# A nanobody against a DUF2442 domain-containing protein

The target was a DUF2442 domain-containing protein, and the sequence used may represent a single domain of it.

Target sequence: MRKILSCEFNMDTACVELRLDDGTLLSIDCTAVENEVANSMYQRSELDWLIYNDPLAYAELVLNGEPQKYLKEVTNYKHLNN

The site centred on a target strand running from Gly23 to Asp29. Around it lay the target's N-terminal residues, a neighbouring strand carrying Leu20, and helical stretches bearing Glu36 and Leu63.

Starting nanobody: DVQLVESGGGLVQPGGSLRLSCAASGFISSLKAMGWFRQAPGKEREFIGAITISGIIKYYAISERGRFTISRDNSKNTLYLQMNSLRPEDTAVYYCAAIREIKDLFFVESDVEYWGQGTLVTVSS

All structures and binding outcomes described here came from computational prediction, and none was measured.

In the starting model, binder residues Ile56, Lys58, Tyr60 and Ile62 made backbone hydrogen bonds with target Asp29, Ser27, Leu25 and Gly23, respectively, pairing CDR2 and the adjoining framework with the strand. Binder Arg65 formed a salt bridge with target Glu17, and CDR3 added hydrophobic contacts. Each variant was made from the incumbent, the best design up to that point, and compared with it.

## CDR2 along the target strand

The mutation p.Lys58Thr changed a CDR2 residue whose backbone was hydrogen-bonded to that of target Ser27. The variant was predicted to bind better and became the incumbent. Thr58 kept the same bond and added no contact. Threonine's β-branched side chain favours an extended backbone, so it may have steadied the strand pairing.

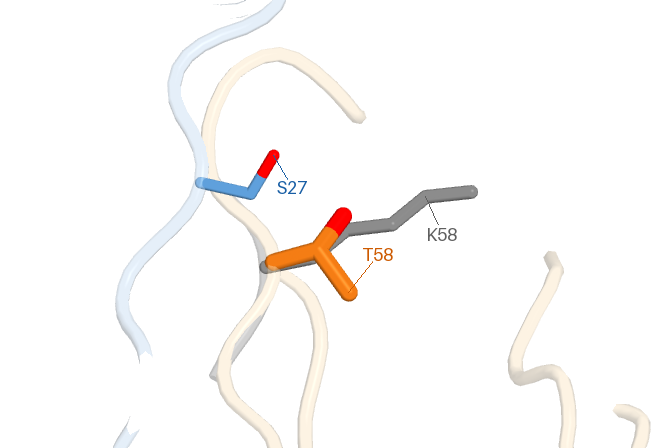
The mutation p.Lys58Thr beside target Ser27, with the old side chain in gray, the new one in orange and the target residue in blue. Throughout, dashed lines are the polar contacts of just the one model drawn; the text counts only contacts that most of the models share.

In p.Thr58Arg/p.Tyr59Val, the threonine paired with target Ser27 was replaced along with the tyrosine lying against target Thr24 and Leu26. Predicted binding was about the same, and the incumbent stayed. The pose shifted: Arg58 traded the backbone bond for a salt bridge to target Glu36, and Val59 touched only Leu26. Binder Phe47 also reached Leu26, while Ile57 moved from target Leu26 and Leu63 to Val62 and Pro67, and Ile56 lost its bond to target Asp29. The gains and losses may have cancelled.

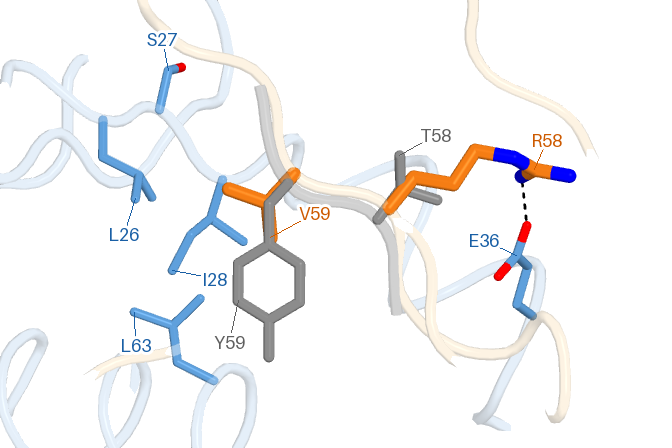
The mutations p.Thr58Arg/p.Tyr59Val near target Leu26, Ser27 and Glu36, with the old binder laid onto the new pose.

Binder Ile57, which rested on target Leu26 and Leu63, became an aromatic residue in p.Ile57Trp. The modelled interaction got weaker. No reliable pose emerged, so new contacts could not be assigned, but the indole may have been too bulky for the space beside these leucines.

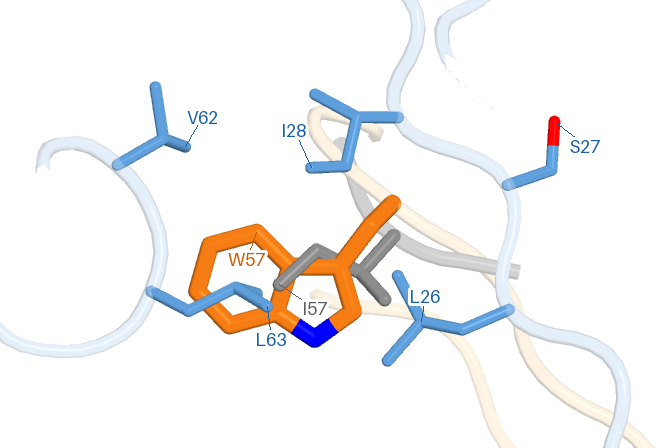
The mutation p.Ile57Trp with target Leu26, Ile28, Val62 and Leu63.

On its own, p.Tyr59Val removed the ring that covered target Thr24 and Leu26. Predicted binding held roughly level, and the mutation was not carried forward. Val59 kept only Leu26, and the pose shifted again. Binder Phe47 met target Leu26 and binder Tyr60 gained a backbone bond to Ser27, but Ile56 lost its bond to target Asp29 and Ile57 left the leucines for target Val62. This suggested that Val59 was enough to move the double mutant, with Arg58 making little net difference.

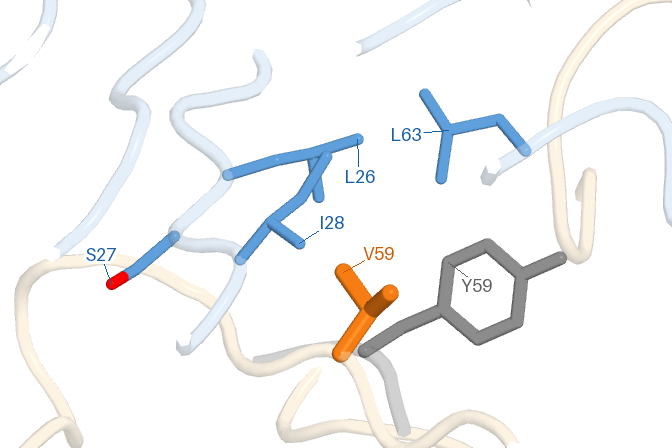
The mutation p.Tyr59Val near target Leu26, Ser27, Ile28 and Leu63, with the old binder superimposed on the new pose.

With p.Ile57Phe, a phenyl ring replaced the branched side chain that touched target Leu26 and Leu63. This variant was predicted to bind worse. Like the tryptophan variant, it could not be placed with confidence. Hydrophobicity alone was apparently insufficient, and isoleucine's compact shape probably mattered.

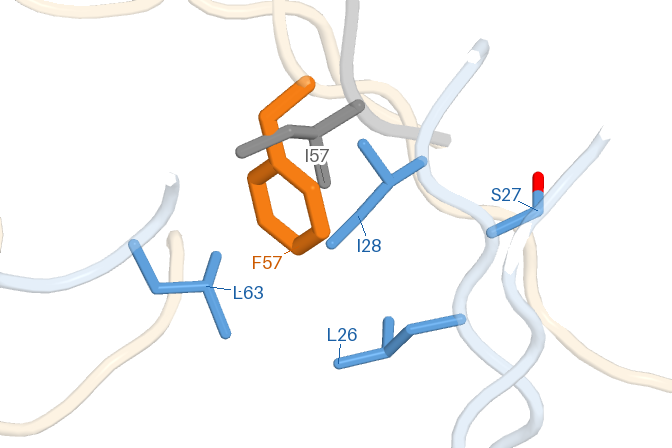
The mutation p.Ile57Phe with target Leu26, Ser27, Ile28 and Leu63.

## CDR3 and the periphery

In CDR3, p.Phe106Leu altered a residue lying against target Arg2 and Leu20. The modelled interaction was essentially unchanged, so Phe106 remained. Leu106 held on to Arg2 but not Leu20, and binder Ile56 picked up a contact with target Glu36 that had also been present at the start. The ring seemed to offer little net benefit.

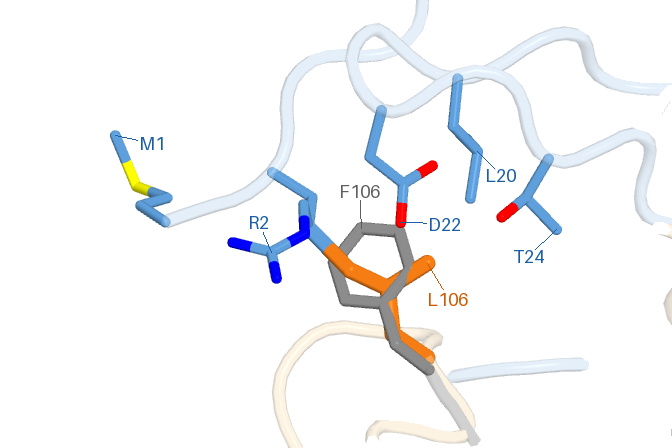
The mutation p.Phe106Leu among target Met1, Arg2, Leu20, Asp22 and Thr24.

The variant p.Ser54Asn/p.Leu105Ile combined a change at a CDR2 serine that had no steady target contact with one at a CDR3 leucine touching target Leu63. It was predicted to bind better, and both mutations passed into the incumbent. Ile105 reached target Ile4 as well as Leu63, binder Ile56 gained contact with target Val33 and Glu36, and Asn54 still had no regular partner. A better fit of isoleucine to the aliphatic patch was plausible, but neither mutation was tested alone, so the credit could not be divided.

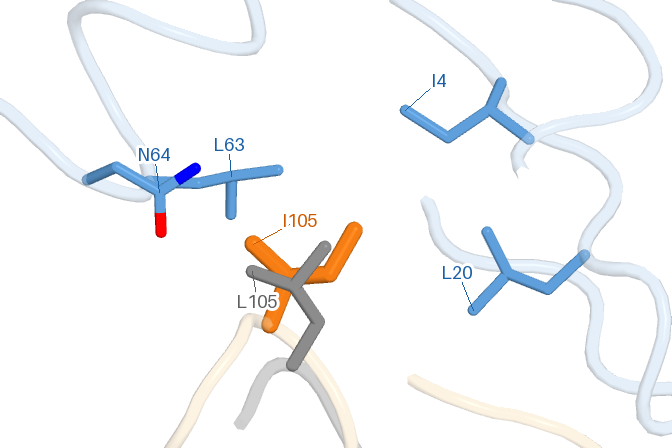
The mutation p.Leu105Ile with target Ile4, Leu20, Leu63 and Asn64.

The mutation p.Glu113Asp shortened an acidic CDR3 side chain that had no lasting contact with the target. It made no appreciable difference to predicted binding and was left behind. Asp113 was equally uninvolved, as might be expected of a conservative change away from the interface.

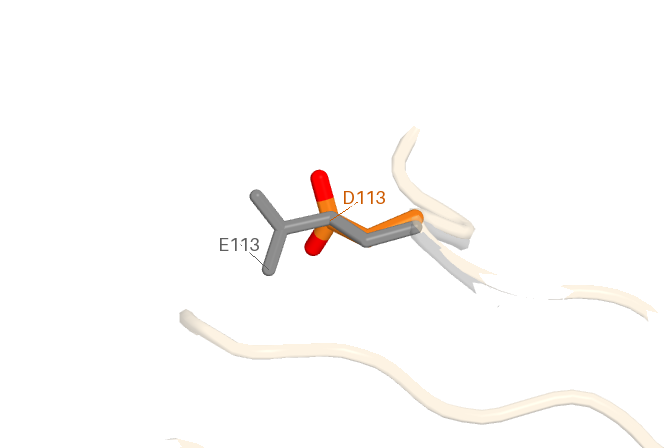
The mutation p.Glu113Asp, with no target residue close enough to be drawn.

## The paired strand and its flanking helices

Binder Ile56 bonded to the backbone of target Asp29 and leaned on Ala32, Val33 and Glu36 in the adjacent helix; p.Ile56Asp made it acidic. The modelled interaction got much weaker. The binder took a different pose, with Asp56 close to the like charge of Glu36. Lost hydrophobic packing and electrostatic repulsion probably both contributed.

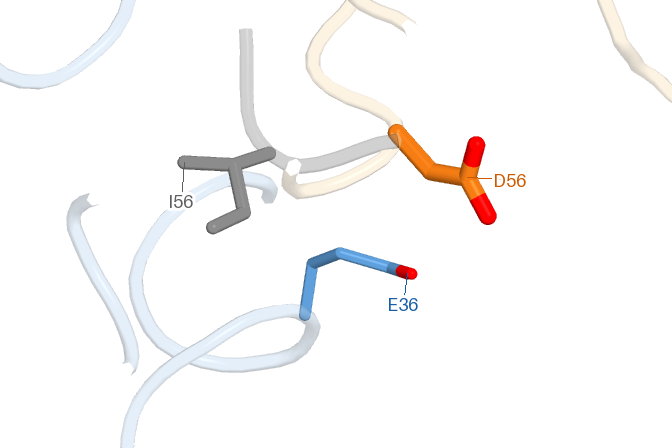
The mutation p.Ile56Asp beside target Glu36, with the old binder laid onto the new pose.

Next, p.Thr58Ala trimmed the residue paired with target Ser27 to a methyl side chain. The variant was predicted to bind far worse, and its placement on the target was uncertain. Alanine has a lower strand propensity than threonine and lacks its hydroxyl, and either difference could have loosened the pairing.

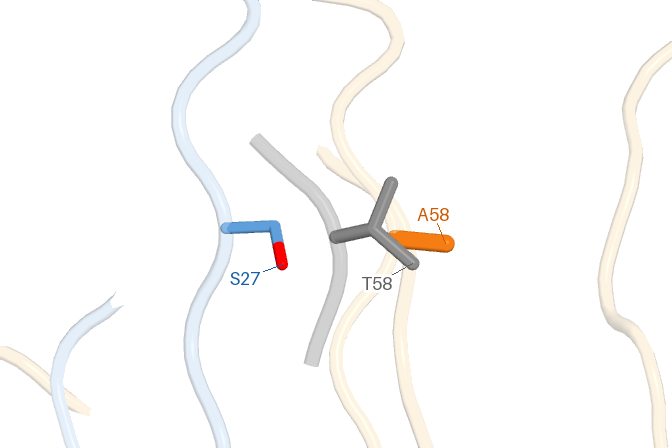
The mutation p.Thr58Ala beside target Ser27, with the variant laid onto the earlier design's pose.

At the same position opposite target Ser27, p.Thr58Val exchanged the hydroxyl for a methyl group. Predicted binding fell sharply. Val58 nevertheless kept the backbone bond, and binder Ile105 gained target Leu20, so the contacts did not explain the loss. Since valine is also β-branched, branching alone could not account for threonine's advantage, which may have depended on the hydroxyl too.

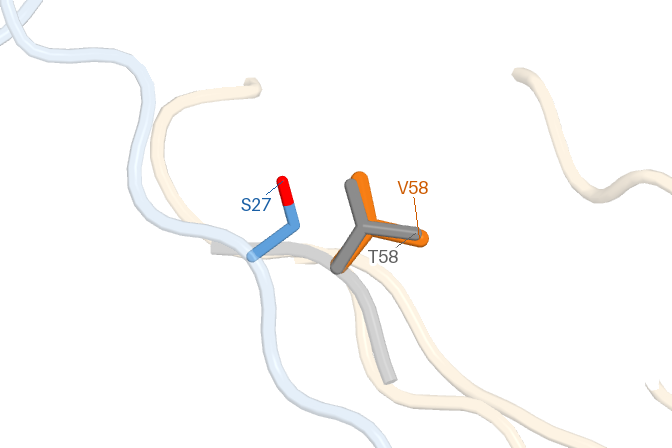
The mutation p.Thr58Val opposite target Ser27.

In p.Asp104Gly, a CDR3 aspartate with no steady target partner lost its side chain. The result was a weaker modelled interaction. Gly104 only grazed target Leu63 and Asn64. The aspartate may have helped shape the loop, or glycine may have made it too flexible next to Ile105.

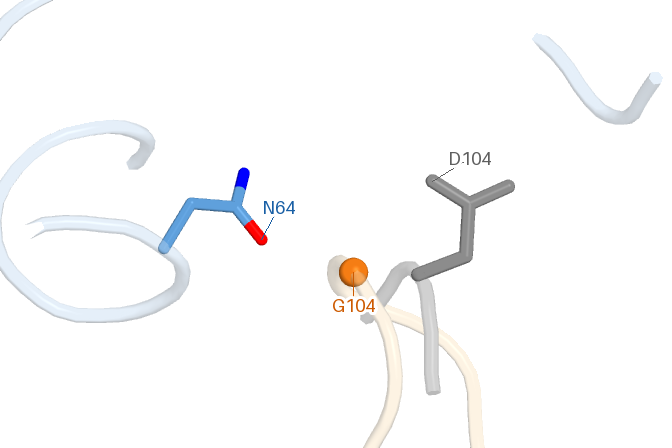
The mutation p.Asp104Gly near target Asn64.

The mutation p.Ile56Lys put a positive charge where isoleucine had bonded to target Asp29 and covered Ala32, Val33 and Glu36. This variant was predicted to bind much worse. In a different pose, Lys56 touched only Glu36 and formed no salt bridge. With both charges faring badly, the likeliest common cause was the loss of a branched, nonpolar side chain against the helix.

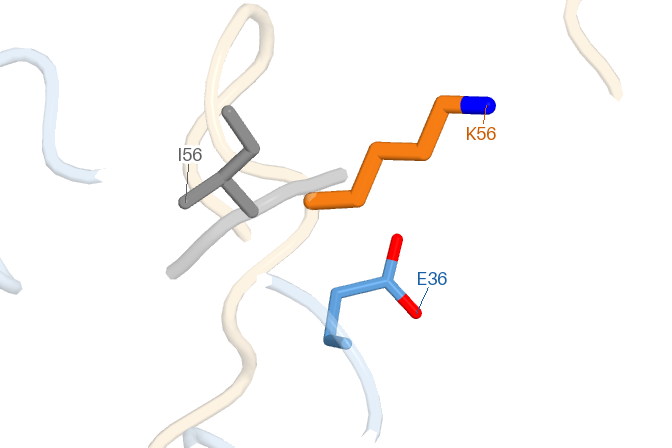
The mutation p.Ile56Lys beside target Glu36, with the old binder superimposed on the new pose.

The pair p.Asn54Asp/p.Thr58Asn changed one residue without a regular target contact and another bonded to target Ser27. The modelled interaction weakened greatly. Asp54 remained unengaged and Asn58 preserved the backbone bond, so the contacts offered no explanation. Asparagine's poor strand propensity would fit the sensitivity of position 58, although the new charge at 54 could also have been responsible.

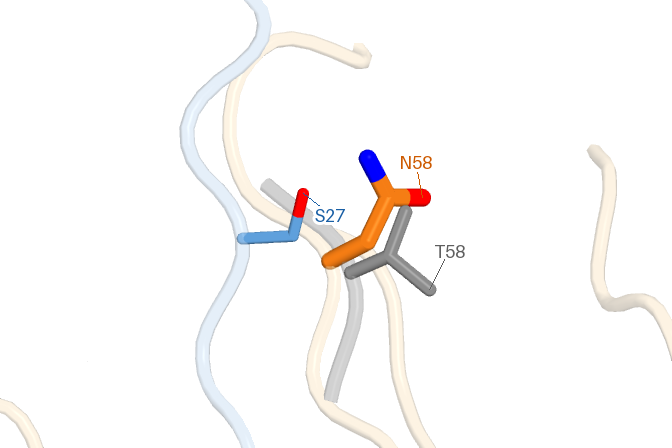
The mutation p.Thr58Asn opposite target Ser27.

## The surface around target Leu26 and Leu20

Binder Tyr59 lay across target Thr24 and Leu26, and p.Tyr59Glu replaced its ring with a flexible acid. Binding was predicted to be far worse. Glu59 touched both residues, but Leu26 lost its contact with binder Ile57 and gained one with Phe106. A carboxylate was probably a poor neighbour for this leucine.

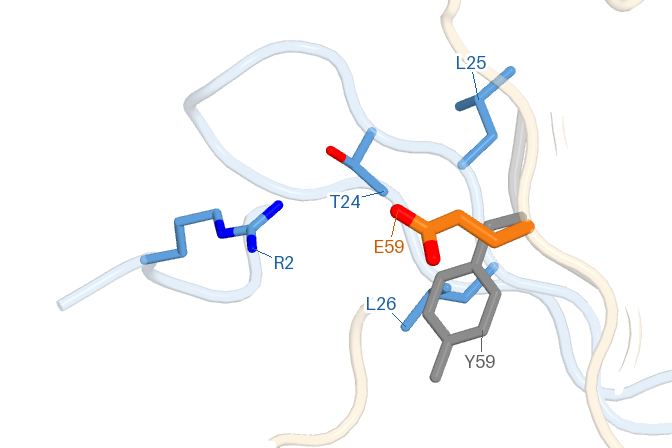
The mutation p.Tyr59Glu with target Arg2, Thr24, Leu25 and Leu26.

With p.Tyr59Phe, the side chain over target Thr24 and Leu26 lost its hydroxyl. The modelled interaction again got much weaker. Phe59 retained both contacts and binder Ile62 gained target Leu25, leaving no visible cause. The hydroxyl may have mattered in this pose; valine had been tolerated without one, but in an earlier incumbent and with a shifted pose.

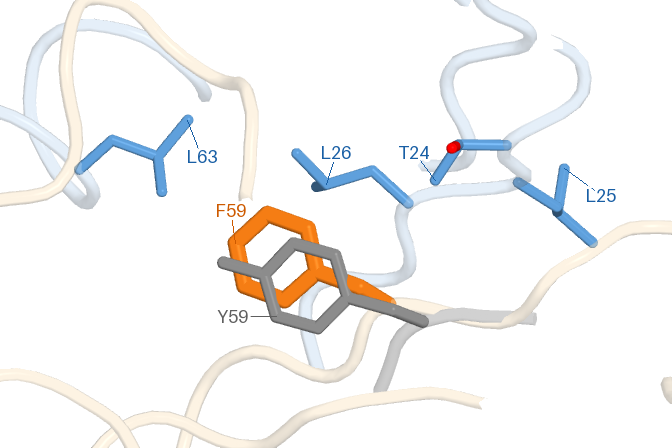
The mutation p.Tyr59Phe with target Thr24, Leu25, Leu26 and Leu63.

The mutation p.Ile57Trp recurred, now alongside Asn54 and Ile105, at the isoleucine that still touched target Leu26 and Leu63. This time the variant was predicted to bind far worse. Once more there was no dependable pose, consistent with limited room for an aromatic ring in either background.

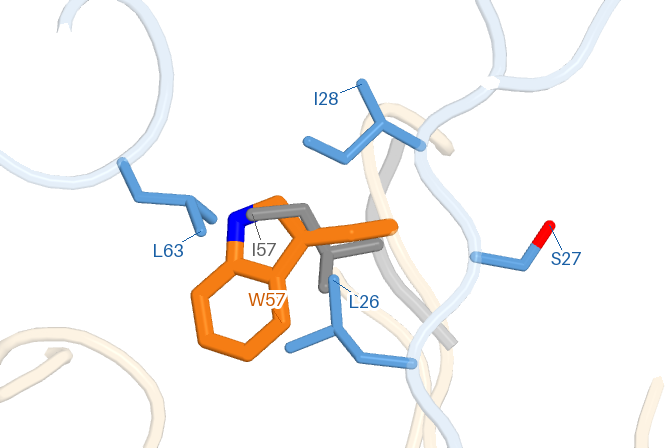
The mutation p.Ile57Trp with target Leu26, Ser27, Ile28 and Leu63.

In CDR3, p.Phe106Gly removed a side chain that by then contacted target Arg2, Leu20 and Asp22. The modelled interaction got stronger, and this variant became the incumbent. Gly106 merely brushed Arg2 and Leu20, but binder Asp104 now met target Met1 and Arg2, and Ile105 reached target Leu20. Removing bulk or freeing the backbone may have let these neighbours settle closer, which leucine at 106 had not done.

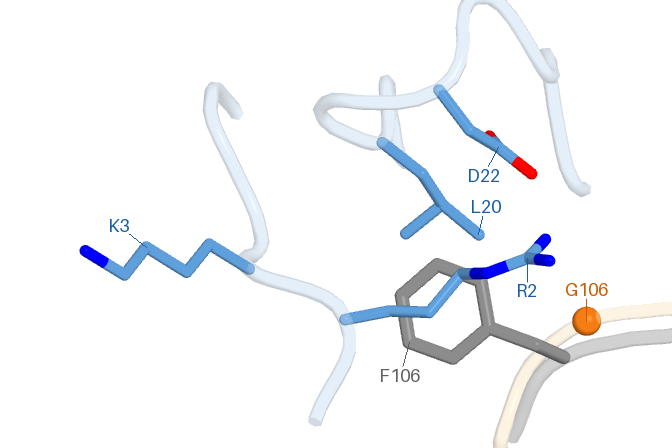
The mutation p.Phe106Gly among target Arg2, Lys3, Leu20 and Asp22.

## The whole interface

The best design carried p.Ser54Asn/p.Lys58Thr/p.Leu105Ile/p.Phe106Gly. It was predicted to bind far better than the starting nanobody, and its interface was modelled with moderate confidence.

Final nanobody: DVQLVESGGGLVQPGGSLRLSCAASGFISSLKAMGWFRQAPGKEREFIGAITINGIITYYAISERGRFTISRDNSKNTLYLQMNSLRPEDTAVYYCAAIREIKDIGFVESDVEYWGQGTLVTVSS

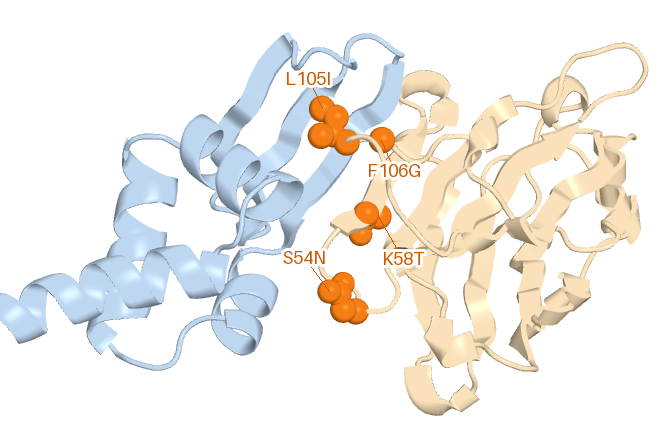
The final complex, with the target in pale blue, the binder in pale orange and the side chains that differ from the start as orange spheres.

The predictions favoured a binder that paired with the target strand through backbone hydrogen bonds from positions 56, 58, 60 and 62. Along that stretch, they preferred isoleucine at 56 against target Ala32, Val33 and Glu36, and isoleucine at 57 against target Leu26. Threonine, both branched and hydroxyl-bearing, suited 58, while tyrosine at 59 covered target Thr24 and Leu26. Valine at 59, with or without arginine at 58, shifted the pose for no predicted gain.

In CDR3, the models favoured an aliphatic side chain at 105 facing target Ile4, Leu20 and Leu63, although isoleucine was only assessed together with Asn54. On either side of it, they preferred aspartate at 104 near the target's N-terminus and glycine at 106.

The changes to avoid, on these predictions, were a charge of either sign at 56, an aromatic ring at 57, alanine or valine at 58, glutamate or phenylalanine at 59, glycine at 104, and Asp54 combined with Asn58. Several of these kept nearly the same contacts and still fared much worse, so a preserved set of contacts was no assurance of preserved predicted binding.